Our target is an ANTAR domain-containing protein from an unclassified Rhizobium.

Target sequence: MPAPIEPIADLGLINSALKILCREAGIERDRREVLQVATLLMSLWKQGVRDQETMVELARRALAEVAPPASPGMREDASPDPC

Starting minibinder: SEEEIIRRSRRLLRREGRKLQKVFDKIKALMEDEELSEEERERKIEEIAREFARTFGGGDEFVELAKRFLRRVVEEGLSDDAIIKGMLYVMAAA

Predicted complex (target, then binder):
């Protein structure tokens, strides 16, 4: 049945972004982490983000917080820096 | 601007991400409790829908949409992925 909410064609964007981000983060099996990403995407959606690439990019940045950029100079074993 | 959007999203995630998890957990518990009468189930559905709406500042329209979604969840036994998609739908449509 169309219980999976066929009218969410407008939300295919969010579902696609969620899958992309969860796969990138390796959290597909971690329900807690998936819900955190879903929460973030909901916030972006409510603020008017309607482009998949934009949604994914902004979500990546929001999740990165103060994490060191993955610049070409690899060296991340040094020390975690909570911010 | 993008930085304002990101900042608001981070704040929401930190404050409400655990609340959304609690809502999800309550939905799962509702689905798994086969001992509920129809009246008890509807009361729990309304309670969960109001908590969901409160997490995102939603009003009565949000609550009504969430209740319809929750009835579907219980009637069909939706998977975790479908539940998350439905929660996204309620937030986006309301």
């Amino acid at each position: 049945m169309p219980a999976p909410i066929e009218p969410i064609a407008d939300l295919g964007l969010i579902n696609s972004a969620l899958k992309i981000l969860c796969r990138e983060a390796g959290i597909e099996r971690d329900r807690r982490e998936v819900l955190q990403v879903a929460t973030l995407l909901m916030s972006l959606w409510k603020q008017g983000v309607r482009d998949q690439e934009t949604m994914v990019e902004l979500a990546r940045r929001a999740l990165a917080e103060v994490a060191p950029p993955a610049s070409p100079g690899m060296r991340e074993d040094a020390s975690p820096d909570p911010c | 601007s993008e930085e304002e959007i990101i900042r608001r999203s981070r704040r929401l995630l930190r404050r409400e991400g655990r609340k959304l998890q609690k809502v999800f957990d309550k939905i799962k518990a509702l689905m798994e409790d086969e001992e509920l009468s129809e009246e008890e189930r509807e009361r729990k559905i309304e309670e969960i829908a109001r908590e969901f709406a409160r997490t995102f500042g939603g009003g009565d329209e949000f609550v009504e949409l969430a209740k319809r979604f929750l009835r579907r969840v219980v009637e069909e036994g939706l998977s975790d992925d479908a539940i998350i998609k439905g929660m996204l739908y309620v937030m986006a449509a309301a």

Every structure and binding outcome here is a computed prediction; nothing has been measured.

## Mutant 1: Gln21 and Tyr89

For glutamine 21 to valine with tyrosine 89 to glutamine, predicted binding is higher. In the binder's helix 1, Val21 stays against target Arg32 and adds Gln36. In helix 4, Gln89 keeps target Leu11 but gives up Ile5 and Ile8. We can't credit either mutation alone, and both enter the parent sequence, our baseline for each comparison.

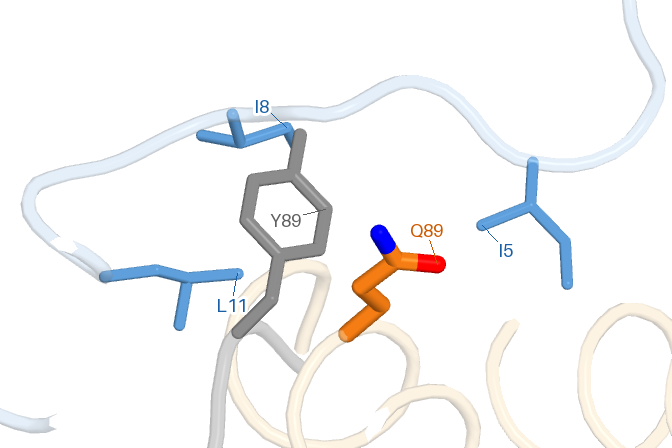
Tyrosine 89 to glutamine, with the old side chain gray, the new one orange, and target Ile5, Ile8 and Leu11 blue. These views use one predicted model apiece and draw its polar contacts as dashes; the text counts only contacts that most of the models share.

## Mutant 2: Leu12

The leucine 12 to alanine mutant seems, in the model, to bind more strongly than the parent sequence. Either side chain only grazes target Ser43. Nearby in helix 1, Ile5 gains a backbone hydrogen bond to target Gln47 and Ser9 meets target Leu44, while Leu20 and Val21 lose some packing. Perhaps the smaller residue lets the helix settle differently. We keep Ala12.

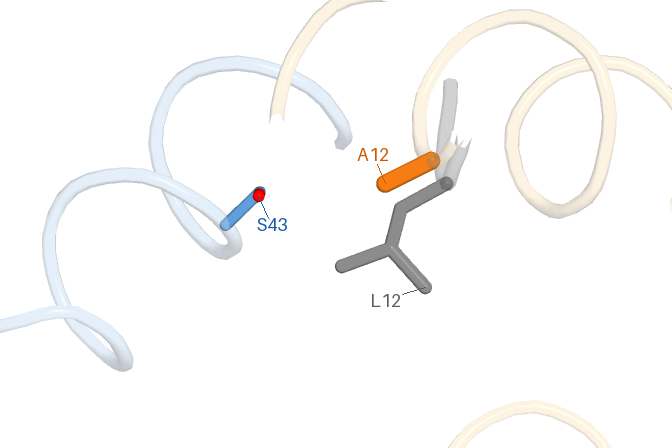
Leucine 12 to alanine, beside target Ser43.

## Mutant 3: Glu2 and Arg10

Here's what glutamate 2 to valine and arginine 10 to serine do: they leave predicted affinity about unchanged. Their respective salt bridges to target Arg61 and Glu65 disappear. Ser10 instead hydrogen-bonds to the target's Glu65 and Ala62 backbone, which may compensate. The parent sequence stays.

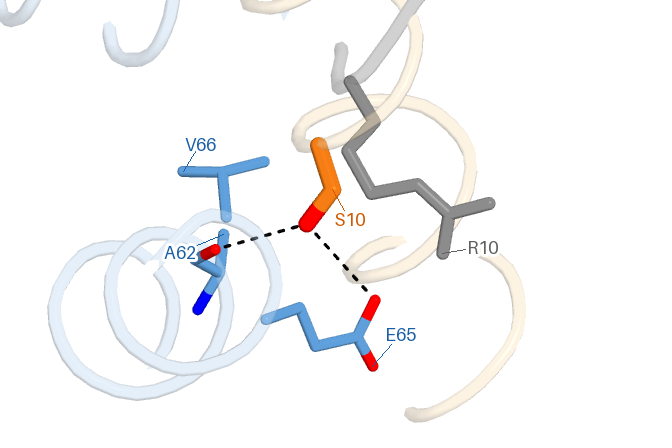
Arginine 10 to serine, with target Ala62, Glu65 and Val66.

## Mutant 4: Glu2

With glutamate 2 to aspartate, the binder is expected to hold the target about as firmly. The shorter acid, at the start of helix 1, still rests on target Leu58 and pairs with Arg61, so the chemistry hardly changes. We stay with glutamate.

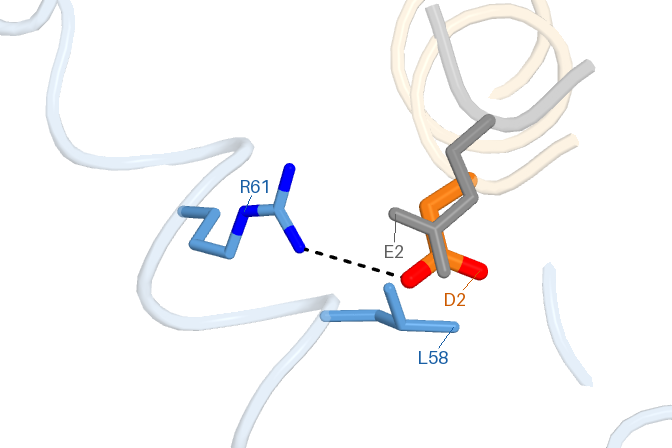
Glutamate 2 to aspartate near target Leu58 and Arg61, with the old binder overlaid on the new pose.

## Mutant 5: Glu16 and Leu88

The mutant combining glutamate 16 to threonine and leucine 88 to valine, modelled with the target, is seemingly a weaker binder. Thr16 makes fuller contact with target Thr39. Val88 trades target Ala38 and Met42 for Ile14, and binder Ala92 leaves target Leu11. Valine may be too short to fill leucine's place, though the effects aren't separated. We keep neither.

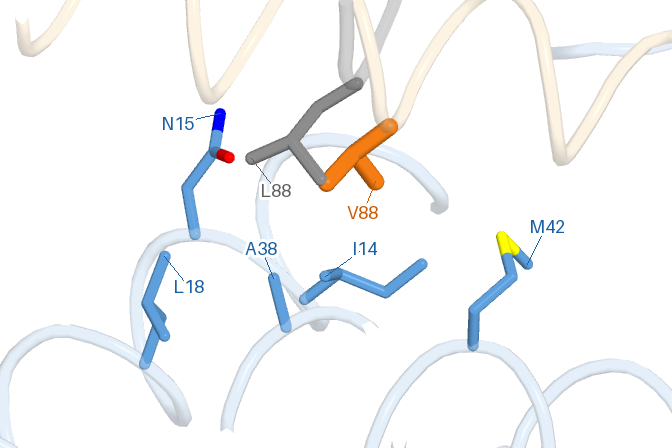
Leucine 88 to valine, among target Ile14, Ala38 and Met42.

## Mutant 6: Ala12 and Gly17

For alanine 12 to histidine with glycine 17 to glutamine, computed binding is much lower. Both helix 1 positions go from skimming the target to pressing against it, His12 at target Ser43 and Gln17 at target Gln36. Binder Leu13 and Leu20 gain target Thr39, but Ser9 loses target Leu44. The added bulk may displace the helix. We discard both.

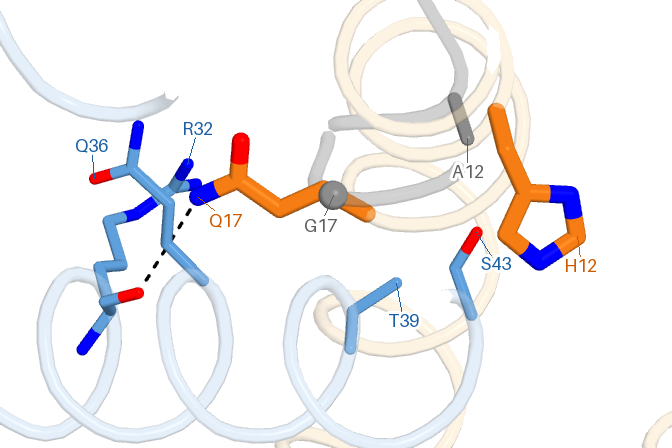
Alanine 12 to histidine and glycine 17 to glutamine, facing target Gln36, Thr39 and Ser43.

## Mutant 7: Met91 and Ala92

With methionine 91 to phenylalanine and alanine 92 to aspartate, the modelled mutant seems to bind less strongly than the parent sequence. These helix 4 positions keep their target partners, Met42 and Leu11, but a charge beside leucine is plausibly unfavorable. Farther away, binder Asp80 loses its salt bridge to target Arg31, and Ile84 loses target Val34. Neither mutation goes forward.

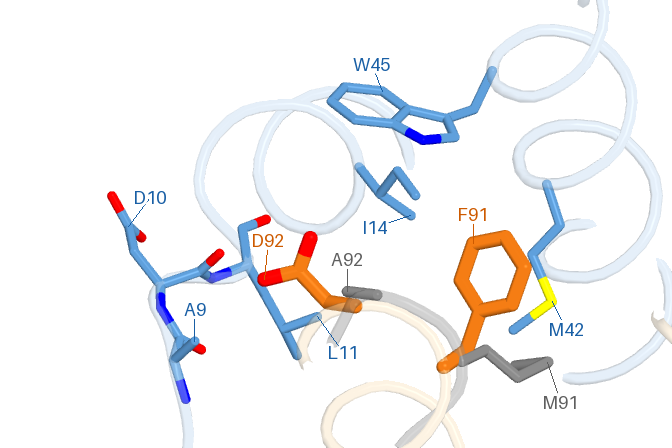
Methionine 91 to phenylalanine and alanine 92 to aspartate near target Leu11, Met42 and Trp45, with the old binder overlaid on the new pose.

## Mutant 8: Leu13 and Leu88

Here's what leucine 13 to asparagine and leucine 88 to methionine do: they sharply lower predicted affinity. Asn13 exchanges target Gln36 for Leu40 and a hydrogen bond to Thr39. Met88 retains target Ala38 and Met42 and adds Ile14 and Leu18. These contacts don't explain the drop. We keep both leucines.

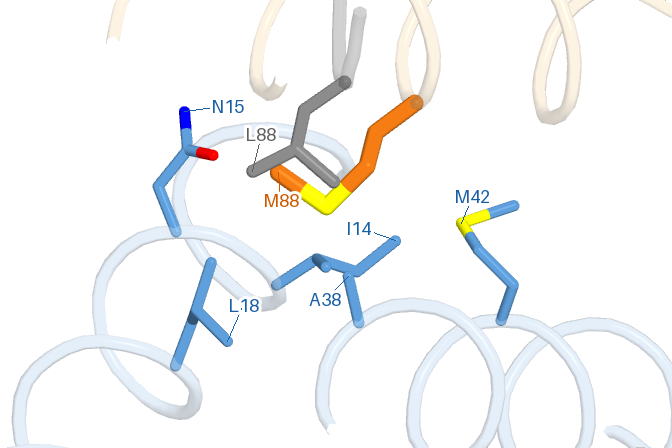
Leucine 88 to methionine, among target Ile14, Leu18, Ala38 and Met42.

## Mutant 9: Leu13 and Asp25

With leucine 13 to tyrosine and aspartate 25 to glutamate, the binder is predicted to hold on more firmly. Where leucine rests only on target Gln36, Tyr13 also reaches Val37, Leu40, Leu63 and Val66, with a hydrogen bond to Glu33 and a backbone one to Gln36. A ring tipped with a hydroxyl suits this greasy patch with its polar edge. The longer Glu25 turns a glancing contact with target Arg32 into a salt bridge. Both join the parent sequence.

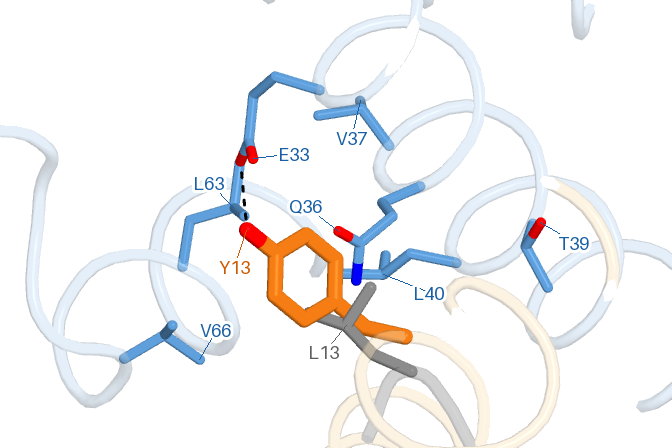
Leucine 13 to tyrosine, with target Glu33, Gln36, Val37, Leu40, Leu63 and Val66.

## Mutant 10: Tyr13 and Glu25

Modelled in complex, the mutant carrying tyrosine 13 to alanine and glutamate 25 to aspartate looks like a far weaker binder. Ala13 retains only target Leu40, and binder Ser9, Met91 and Ala92 lose contacts too. Since Asp25 still pairs with target Arg32 here, the missing ring is the likelier cause. The parent sequence stands.

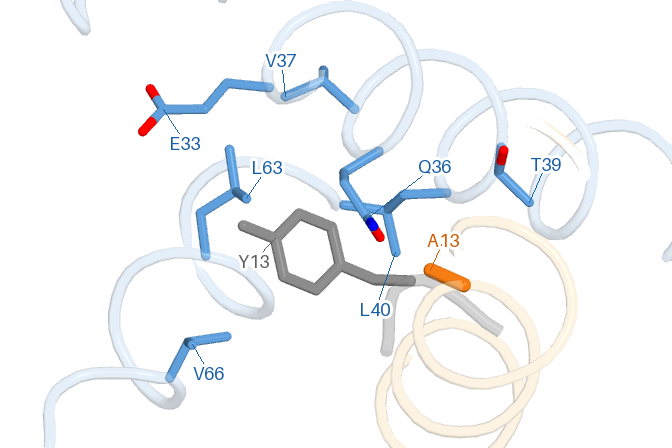
Tyrosine 13 to alanine, facing target Glu33, Val37, Leu40 and Val66.

## Mutant 11: Glu4 and Gln89

For glutamate 4 to lysine with glutamine 89 to asparagine, predicted binding is roughly steady. Position 4 only brushes target Gln47 with either charge, and the shorter amide at 89 still lies against target Leu11. We adopt neither.

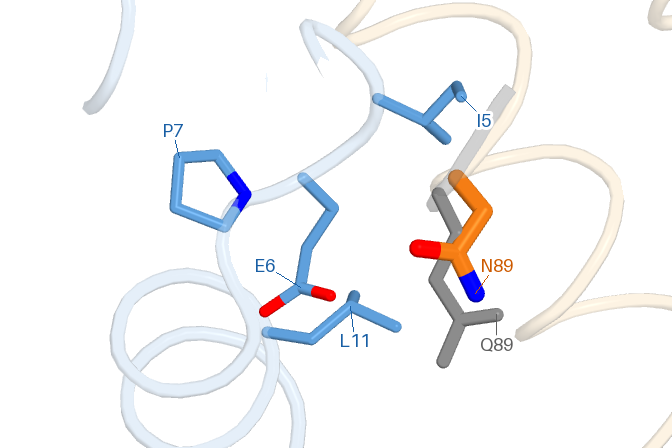
Glutamine 89 to asparagine, near target Ile5, Pro7 and Leu11.

## Mutant 12: Asp80 and Asp81

It seems from the model that aspartate 80 to serine with aspartate 81 to proline binds about as strongly as the parent sequence. The salt bridge to target Arg31 goes, but binder Ser80, Pro81 and Ile84 all nestle against that arginine, possibly offsetting the loss. Both aspartates stay.

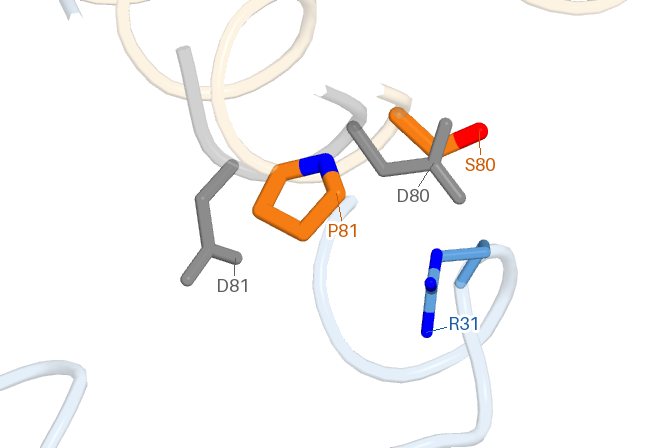
Aspartate 80 to serine and aspartate 81 to proline, beside target Arg31.

## Mutant 13: Ser9 and Tyr13

Here's what serine 9 to leucine and tyrosine 13 to alanine do: they greatly reduce computed affinity. Leu9 gives up serine's hydrogen bonds to target Ser43 and Gln47 while reaching Ala62, and binder Ile5 loses target Gln47. Ala13 again keeps only target Leu40. The repeated drop points to the lost tyrosine, although Leu9 may contribute. We reject both.

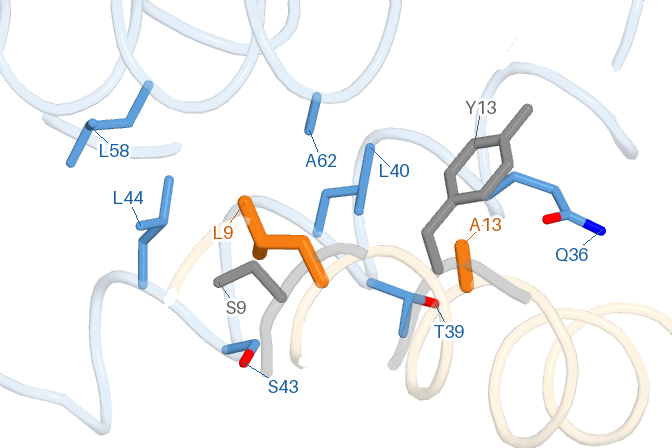
Serine 9 to leucine and tyrosine 13 to alanine, with target Gln36, Leu40, Ser43 and Ala62.

## Mutant 14: Ser9 and Ile84

With serine 9 to alanine and isoleucine 84 to methionine, the binder's predicted grip is firmer. Ala9 also forfeits those hydrogen bonds, but stays against target Leu40 and Leu44, good company for a methyl group. In helix 4, the longer, flexible Met84 keeps target Leu35 and adds Leu18 and Val34. Either could be responsible, and both enter the parent sequence.

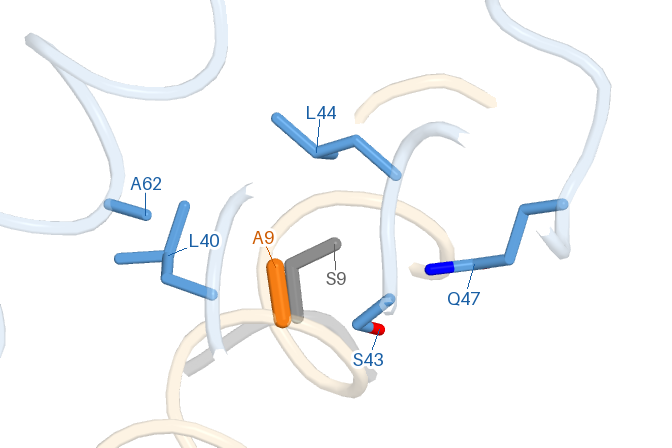
Serine 9 to alanine, among target Leu40, Ser43, Leu44 and Gln47.

## Mutant 15: Ile5

The isoleucine 5 to leucine mutant, modelled with the target, is seemingly no different as a binder. Both isomers lean on target Gln47 and make the backbone hydrogen bond to it, so branching appears to matter little here. We retain isoleucine.

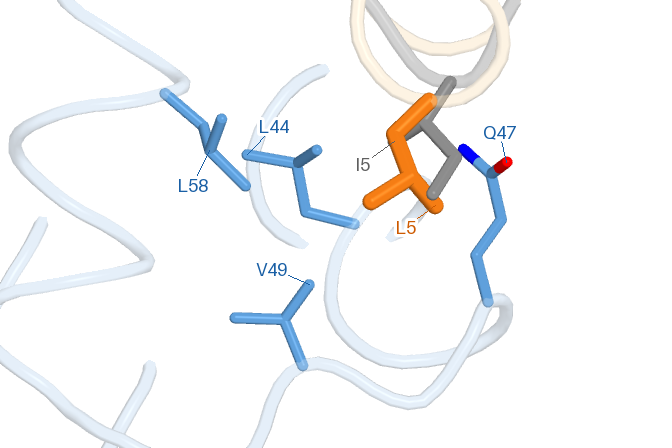
Isoleucine 5 to leucine, near target Leu44, Gln47, Val49 and Leu58.

## Mutant 16: Ile5 and Lys85

For isoleucine 5 to leucine with lysine 85 to glutamate, computed binding is about level. Leu5 behaves as before, so the charge reversal looks neutral too, consistent with position 85 scarcely reaching target Asn15 either way. The parent sequence is unchanged.

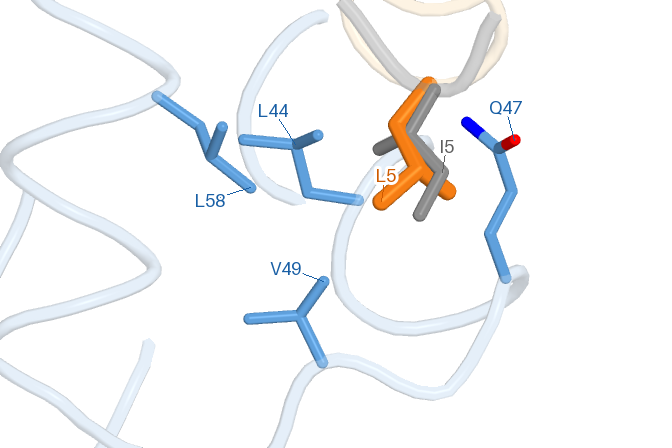
Isoleucine 5 to leucine in this double mutant, with target Leu44, Gln47, Val49 and Leu58.

## Mutant 17: Leu88

The leucine 88 to serine mutant is predicted to bind far less strongly than the parent sequence. Leucine sits against target Ala38 and Met42, whereas small, polar serine only skims Leu11 and Met42. With nothing else mutated, we can reasonably infer that hydrophobic packing here matters. Leu88 stays.

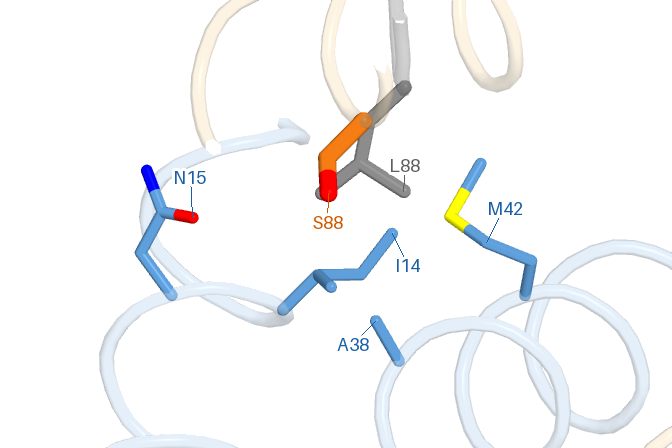
Leucine 88 to serine, with target Ile14, Asn15, Ala38 and Met42.

## What this target wants

Our best design, predicted to bind far better than the start, is: SEEEIIRRARRAYRREGRKLVKVFEKIKALMEDEELSEEERERKIEEIAREFARTFGGGDEFVELAKRFLRRVVEEGLSDDAIMKGMLQVMAAA

It carries Ala9, Ala12, Tyr13, Val21, Glu25, Met84 and Gln89.

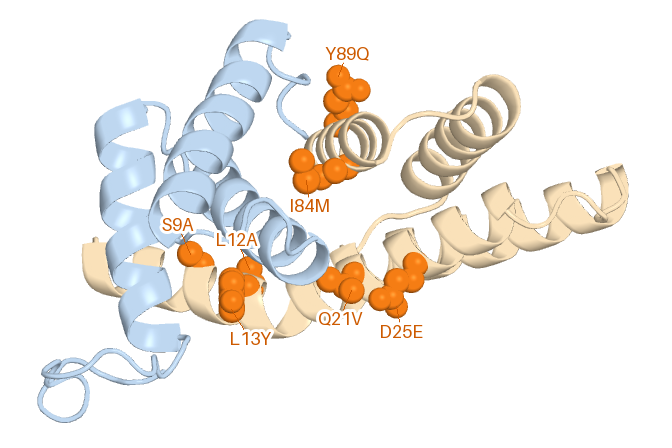
The final complex, with the target pale blue, the binder pale orange and the mutated side chains as orange spheres.

The predictions favor an interface carried by helices 1 and 4. On helix 1, they favor tyrosine at 13, covering the target's Val37, Leu40, Leu63 and Val66 and hydrogen-bonding to Glu33, with small residues at 9 and 12. On helix 4, they favor leucine at 88, against target Ala38 and Met42. Methionine at 84, valine at 21, glutamine at 89 and glutamate at 25 also fit, although each, like Ala9, arrives with another mutation.

The salt bridges from binder positions 2, 10 and 80 look replaceable, and positions 4, 5, 85 and 89 tolerate the swaps tried. The predictions argue most clearly against shrinking 13 or 88. They also disfavor bulk at 12 and 17 together, Phe91 with Asp92, and Asn13 with Met88, a pair that reminds us that extra contacts need not mean stronger predicted binding.